# Mutating a minibinder against a Frisingicoccus DUF402 domain-containing protein

The target is a DUF402 domain-containing protein from Frisingicoccus, possibly just one domain of it.

Target sequence: MKGIYTYNGTEYEFEYKTVLTAMQRLMTIMNIEQVLLQDGHYYSLLKDIAIKYYILRAYAPDFEYPTAITDADGDLDWDEIEIFFADTDIYAIIAENADTIQFQEMLENLDNDLAYQTGIDKASITNELIQLIHSYKEILDLYNQNQLTQS

Starting binder: SAAKISLGGMAERGEMTDEELRARAEKLGKDKLLRLIRYRIGETEKDLAAARSAQNVDQARVAELERYLAFFRKLEQHPILQ

Co-folded model of the target and the binder:
Amino acid sequence: MKGIYTYNGTEYEFEYKTVLTAMQRLMTIMNIEQVLLQDGHYYSLLKDIAIKYYILRAYAPDFEYPTAITDADGDLDWDEIEIFFADTDIYAIIAENADTIQFQEMLENLDNDLAYQTGIDKASITNELIQLIHSYKEILDLYNQNQLTQS
Amino acid sequence: SAAKISLGGMAERGEMTDEELRARAEKLGKDKLLRLIRYRIGETEKDLAAARSAQNVDQARVAELERYLAFFRKLEQHPILQ
């Protein structure tokens, strides 16, 4: 699907999907959680920006940013990322055009898993899904290790 | 990821040295960093108002948001950014 987003008053074209596979949804949740859950801390202030970044990456995997979002070492600069998303409507375009049920369910699964991992609510009806997410994380980590060593 | 060294990450831990603040100001520019700090103040004020108005007020959440707001307001007035 083709769209037009605005960044700092300028229009840009981009391509994006409206549907993700189950694997892509789980990877998106995992990637967001890796930012938010570090060393026993829940970085709640980063939740909205981590969601926006990884939702864009999942739905538009070939997206090229119109501005720098990494530091000199090539690591993500989360302040630059937050400034970019503050000056664009690209997340709203994706959120409005993605499959509504799938998109809402993915964000609900993220919230439920965050609540479970921070110890807020163990009686969640999604406990089986949470266990599945953790199992897939282990499998994906092993897969990614094998991919990096086969170059 | 470098999330821990971001403005949001440092606010979560309540830690930013003058050297770290100077480095962020050099990287982003003072004007951009102040704009981001003011954006964070505004968002935190909205979250705090919502948390205080909830039917069942979560006092730990209110205290956390008050700590973030104090952190960002202190940064806004920091001599390095003036």
């Amino acid at each position: 699907m083709k769209g037009i987003y605005t960044y700092n008053g300028t229009e840009y074209e981009f391509e994006y999907k409206t549907v993700l596979t189950a694997m892509q949804r789980l990877m998106t949740i995992m990637n967001i959680e890796q930012v938010l859950l570090q060393d026993g801390h829940y970085y709640s202030l980063l939740k909205d920006i981590a969601i926006k970044y990884y939702i864009l990456r999942a739905y538009a995997p070939d997206f090229e940013y119109p501005t720098a979002i990494t530091d000199a070492d090539g690591d993500l600069d989360w302040d630059e990322i937050e400034i970019f998303f503050a000056d664009t409507d690209i997340y709203a375009i994706i959120a409005e055009n993605a499959d509504t049920i799938q998109f809402q369910e993915m964000l609900e699964n993220l919230d439920n898993d965050l609540a479970y991992q921070t110890g807020i609510d163990k009686a969640s009806i999604t406990n089986e899904l949470i266990q599945l997410i953790h199992s897939y994380k282990e499998i994906l980590d092993l897969y990614n290790q094998n991919q990096l060593t086969q170059s | 990821s470098a999330a821990k060294i971001s403005l949001g990450g440092m606010a979560e831990r309540g830690e930013m040295t003058d050297e770290e603040l100077r480095a962020r100001a050099e990287k982003l520019g003072k004007d951009k960093l102040l704009r981001l700090i003011r954006y964070r103040i505004g968002e935190t004020e909205k979250d705090l108002a919502a948390a205080r108005s909830a039917q069942n007020v979560d006092q730990a959440r209110v205290a956390e948001l008050e700590r973030y707001l104090a952190f960002f307001r202190k940064l806004e007035q920091h001599p390095i950014l003036q």

All structures and outcomes here are computed predictions, and none has been checked by experiment.

## 1. R35N and L36H

Together, R35N and L36H are predicted to be tolerated, with no clear change. N35 gives up the salt bridge to target D87, while H36 keeps leucine's contacts with target D79, E82 and I83 and adds a hydrogen bond to E82. These effects may offset each other. The starting design stays.

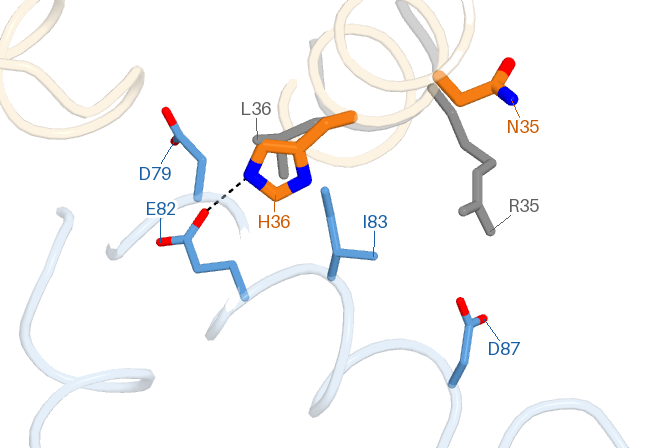
L36H and R35N with target D79, E82, I83 and D87; old side chains are gray, new ones orange and target residues blue. Only one of the repeated predictions is pictured each time, with dashes for its possible hydrogen bonds; the discussion ignores those that don't recur across predictions.

## 2. S6K and K27Q

With S6K and K27Q, the design is less likely to bind, by the model. In the binder's opening loop, K6 gains a salt bridge to target D71. On helix 2, however, Q27 loses lysine's contact with target D71 and its salt bridge to D77, which the new pairing may not repay. Neither is kept.

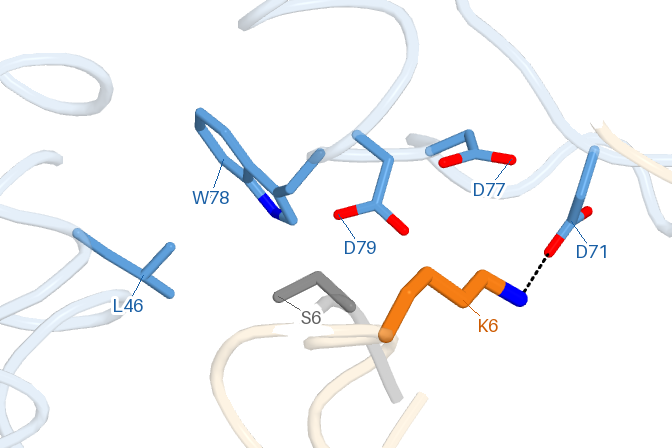
S6K with target L46, D71, D77, W78 and D79.

## 3. G8A

G8A is a predicted gain. Glycine on binder helix 1 only grazes the target, whereas alanine rests against target L45 and L46. The methyl group probably fills a small hydrophobic space and may also steady the helix. Although binder R13 loses contact with target Y43, this becomes the best design so far.

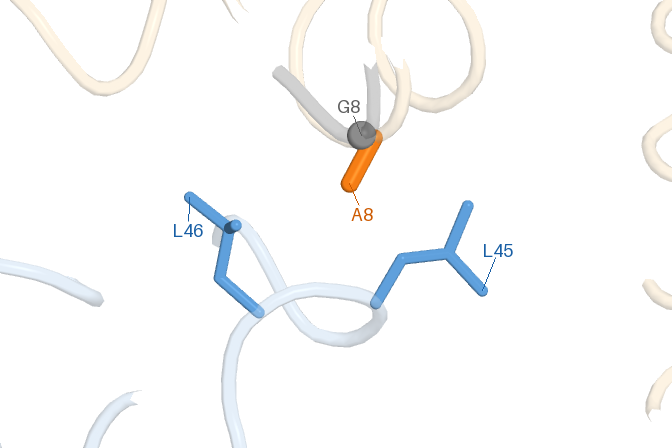
G8A with target L45 and L46.

## 4. Y68F

Y68F leaves predicted binding about the same. Removing the hydroxyl on binder helix 4 costs a hydrogen bond to target S44, but the ring still lies against target L45. Binder R61 picks up a hydrogen bond to that serine, perhaps compensating. The variant is set aside.

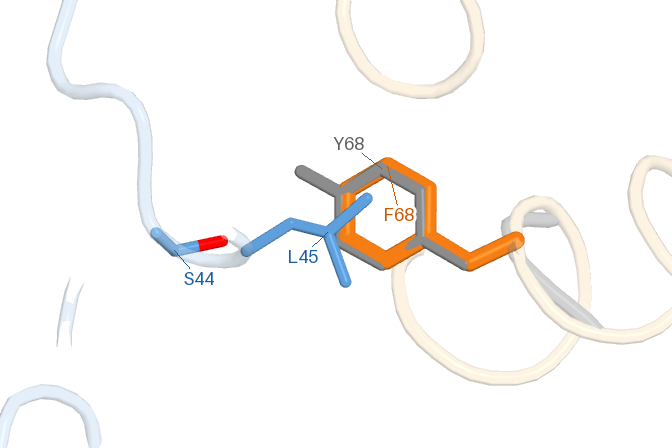
Y68F with target S44 and L45, the old binder overlaid on the new pose.

## 5. E12W

E12W is predicted to be damaging. The glutamate on binder helix 1 hydrogen-bonds to the target's S44 side chain and the backbone of S44 and L45. Tryptophan touches target H41 and Y43 but makes none of those bonds, suggesting that bulk cannot replace a well-placed carboxylate. E12 stays.

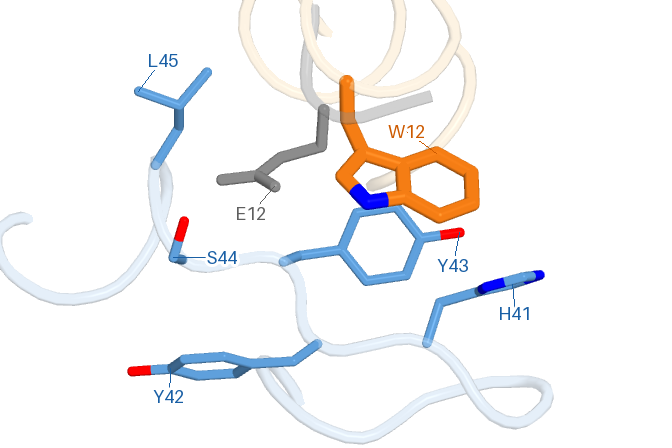
E12W with target H41, Y43, S44 and L45.

## 6. R24K

By the model, R24K makes the design more likely to bind. Arginine on binder helix 2 pairs with target D77 and D79, and lysine only with D79, so the local contacts do not explain the gain. The opening loop may contribute, as binder A3 now meets target W78 and binder K4 meets target Q38 and Y43. R24K joins G8A.

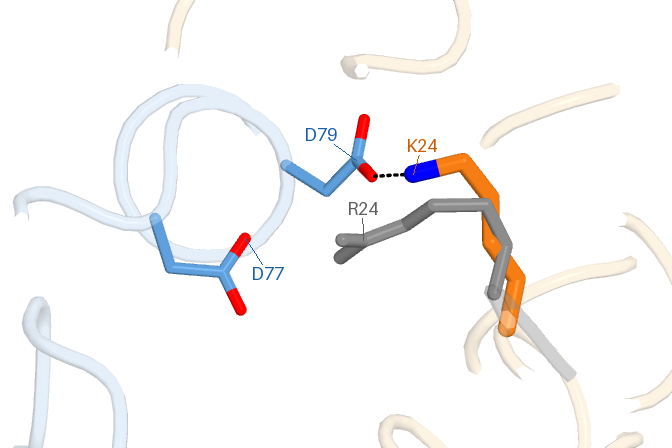
R24K with target D77 and D79.

## 7. L28F

L28F comes out as a predicted loss. On binder helix 2, the ring keeps leucine's contacts with target D79 and E80 and also reaches I83. Yet the loop contacts gained with R24K disappear, so the larger side chain may shift how the binder sits. Leucine is retained.

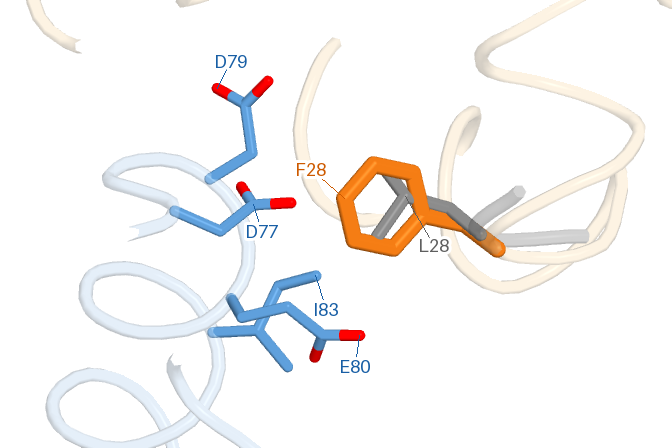
L28F with target D77, D79, E80 and I83.

## 8. A3M and K4F

The pair A3M and K4F is predicted to be damaging. Binder M3 extends beyond target W78 to V35, Y43 and L46. Binder F4 finds no lasting partner, forfeiting lysine's salt bridge to target D39 and its contacts with Q38 and Y43. That is a plausible cost, though the two mutations are not separated. Both are dropped.

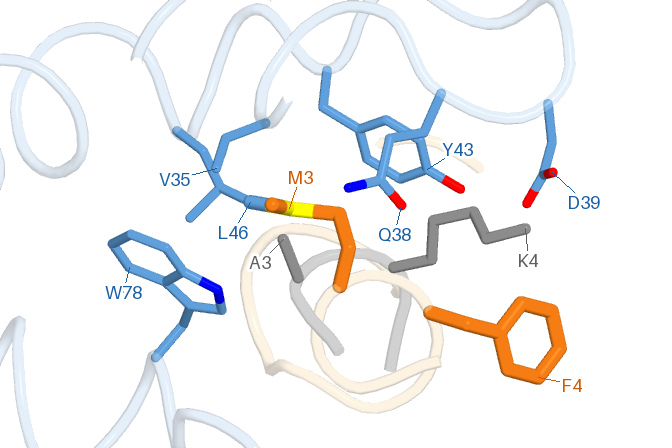
A3M and K4F with target V35, Q38, D39, Y43, L46 and W78.

## 9. A8L and E12Y

A8L with E12Y gives a large predicted loss. Binder L8 touches target L45 as well as L46. Binder Y12 keeps a hydrogen bond to the backbone of target S44 but loses glutamate's others. A weakened polar network, crowding by leucine or both could be responsible, and neither mutation is kept.

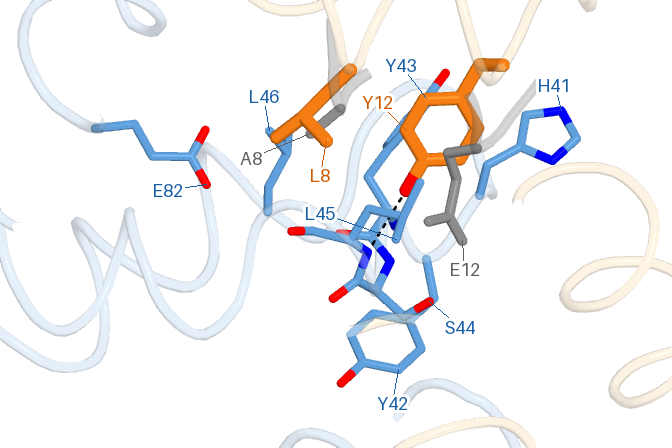
E12Y and A8L with target H41, Y43, S44, L45 and L46.

## 10. E43K and Y68F

E43K plus Y68F is predicted to be advantageous. On binder helix 3, E43 has no stable partner, whereas K43 forms a salt bridge with target D48. Binder F68 sits against target L45 as tyrosine does. Since Y68F alone is neutral on an earlier background, the charge reversal is the likelier contributor, although it is not tested by itself. Both enter the best design so far.

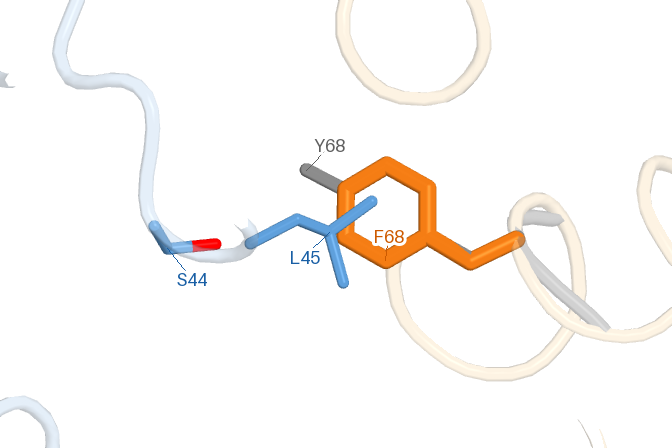
Y68F with target S44 and L45, the old binder overlaid on the new pose.

## 11. G9F

After G9F, the design is less likely to bind, by the model. Glycine on binder helix 1 hardly reaches target Y43, and phenylalanine settles against it. Meanwhile binder K4 loses target Q38, D39 and Y43, which suggests that the ring displaces the lysine. G9 stays.

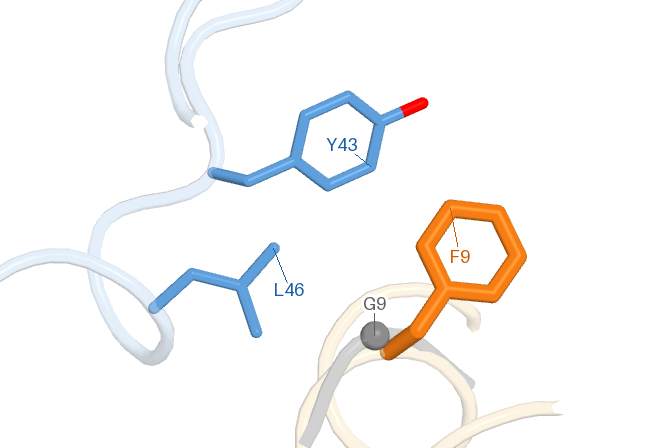
G9F with target Y43 and L46.

## 12. A3Y and Y39H

A3Y and Y39H amount to a predicted loss. Binder Y3 keeps target L46 and W78, adds V35 and hydrogen-bonds to Q38. On helix 3, H39 preserves tyrosine's contacts with target E82 and A86. Binder K4 loses target Y43 and binder S6 loses target W78, hinting at a disturbed loop, but the contacts give no clear cause. The pair is discarded.

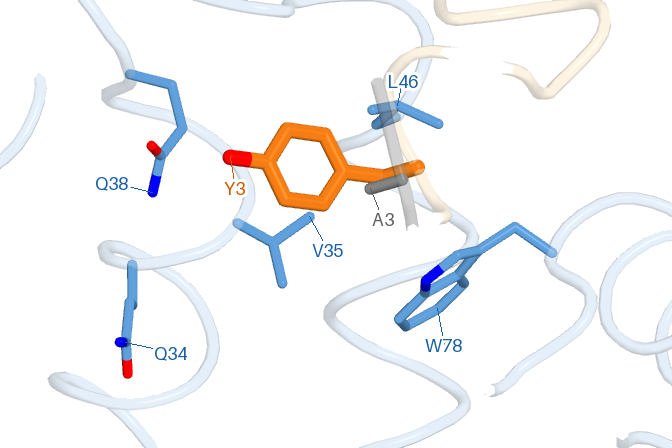
A3Y with target V35, Q38, L46 and W78.

## 13. K4N and L36I

Combining K4N with L36I is predicted to be severely damaging. Binder N4 loses the salt bridge to target D39 and only brushes Q38. On helix 3, I36 holds target I83 but lets go of D79 and E82, and binder K43 no longer pairs with target D48. Both the missing charge and isoleucine's different branching may matter. Neither is carried forward.

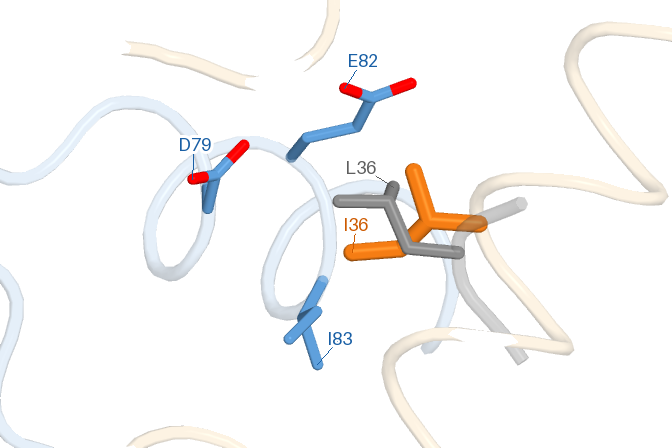
L36I with target D79, E82 and I83.

## 14. K24N and K27Y

K24N and K27Y make the design far less likely to bind, by the model. Binder helix 2 loses its salt bridges to target D79 and D77. N24 has no persistent contact, while Y27 touches target D71 and hydrogen-bonds to the backbone of target T70. Neutral side chains seem a poor match for this acidic patch, and both lysines stay.

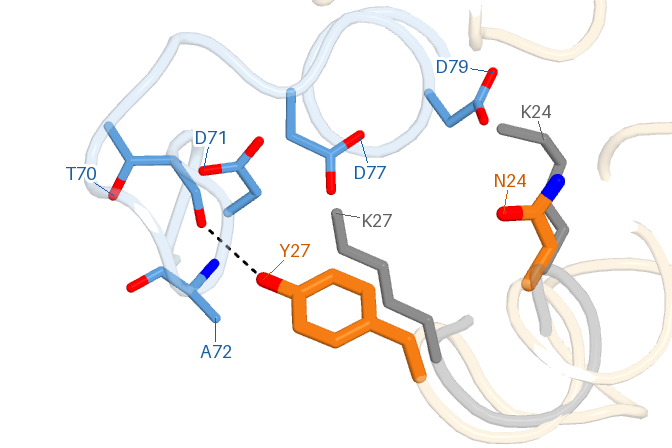
K27Y and K24N with target T70, D71, D77 and D79.

## 15. A3L and E12R

For A3L with E12R, the predicted loss is large. Binder L3 adds contact with target Q38, while neighboring K4 and S6 lose packing. Binder R12 still touches target H41 and Y43 but makes none of glutamate's hydrogen bonds, probably because its side chain is a donor where an acceptor fits. Neither is adopted.

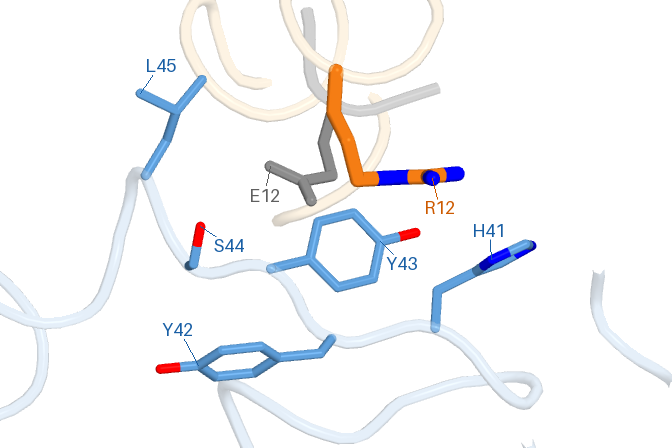
E12R with target H41, Y43, S44 and L45.

## 16. A3D

A3D is predicted to be damaging. Alanine nestles against target L46 and W78, whereas aspartate makes no lasting contact, and binder K4 comes away from target Q38, D39 and Y43. A negative charge probably suits this hydrophobic spot poorly and loosens the loop. A3 stays.

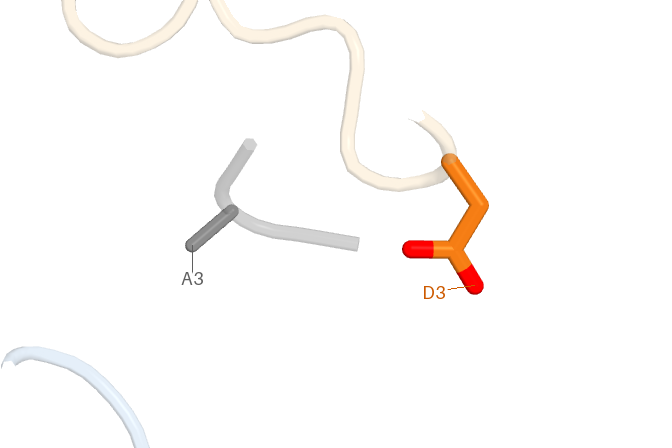
A3D, the old binder overlaid on the new pose, with no target residue near enough to draw.

## The final design and what the target wants

The overall best carries G8A, R24K, E43K and Y68F. By the model, it is far more likely to bind than the starting design, and its interface is predicted with confidence.

Final binder: SAAKISLAGMAERGEMTDEELRAKAEKLGKDKLLRLIRYRIGKTEKDLAAARSAQNVDQARVAELERFLAFFRKLEQHPILQ

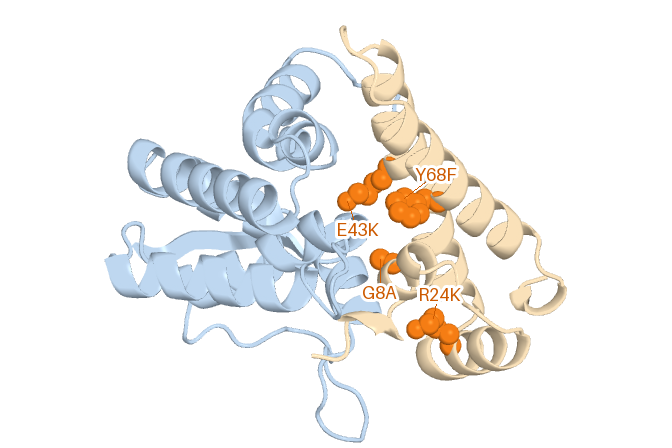
The final complex, with the target pale blue, the binder pale orange and side chains that differ from the start as orange spheres.

The predictions favor positive charge facing the target's acidic residues: binder K4, K24, K27 and K43 pair with target D39, D79, D77 and D48, respectively. Binder K32, R40 and R61 pair with target E80, E82 and E128, though no variant tests them. The bridge from binder R35 appears dispensable, at least alongside L36H.

At binder position 12 they favor glutamate, which hydrogen-bonds to target H41, S44 and the backbone of S44 and L45. Every variant replacing it fares worse.

For packing, they favor alanine at binder positions 3 and 8, near target L45, L46 and W78, and leucine at 28 and 36, against target D79 and I83. Histidine at 36 also seems tolerated. Binder F68 and F72 cover target L45, with no need for a hydroxyl at 68.

The predictions argue against an acid at binder position 3, phenylalanine at 9 or 28, and, on the evidence of paired mutations only, enlarging A3 or A8 or neutralizing K4, K24 or K27. Larger side chains here often gain contacts of their own while the binder's opening loop loses others.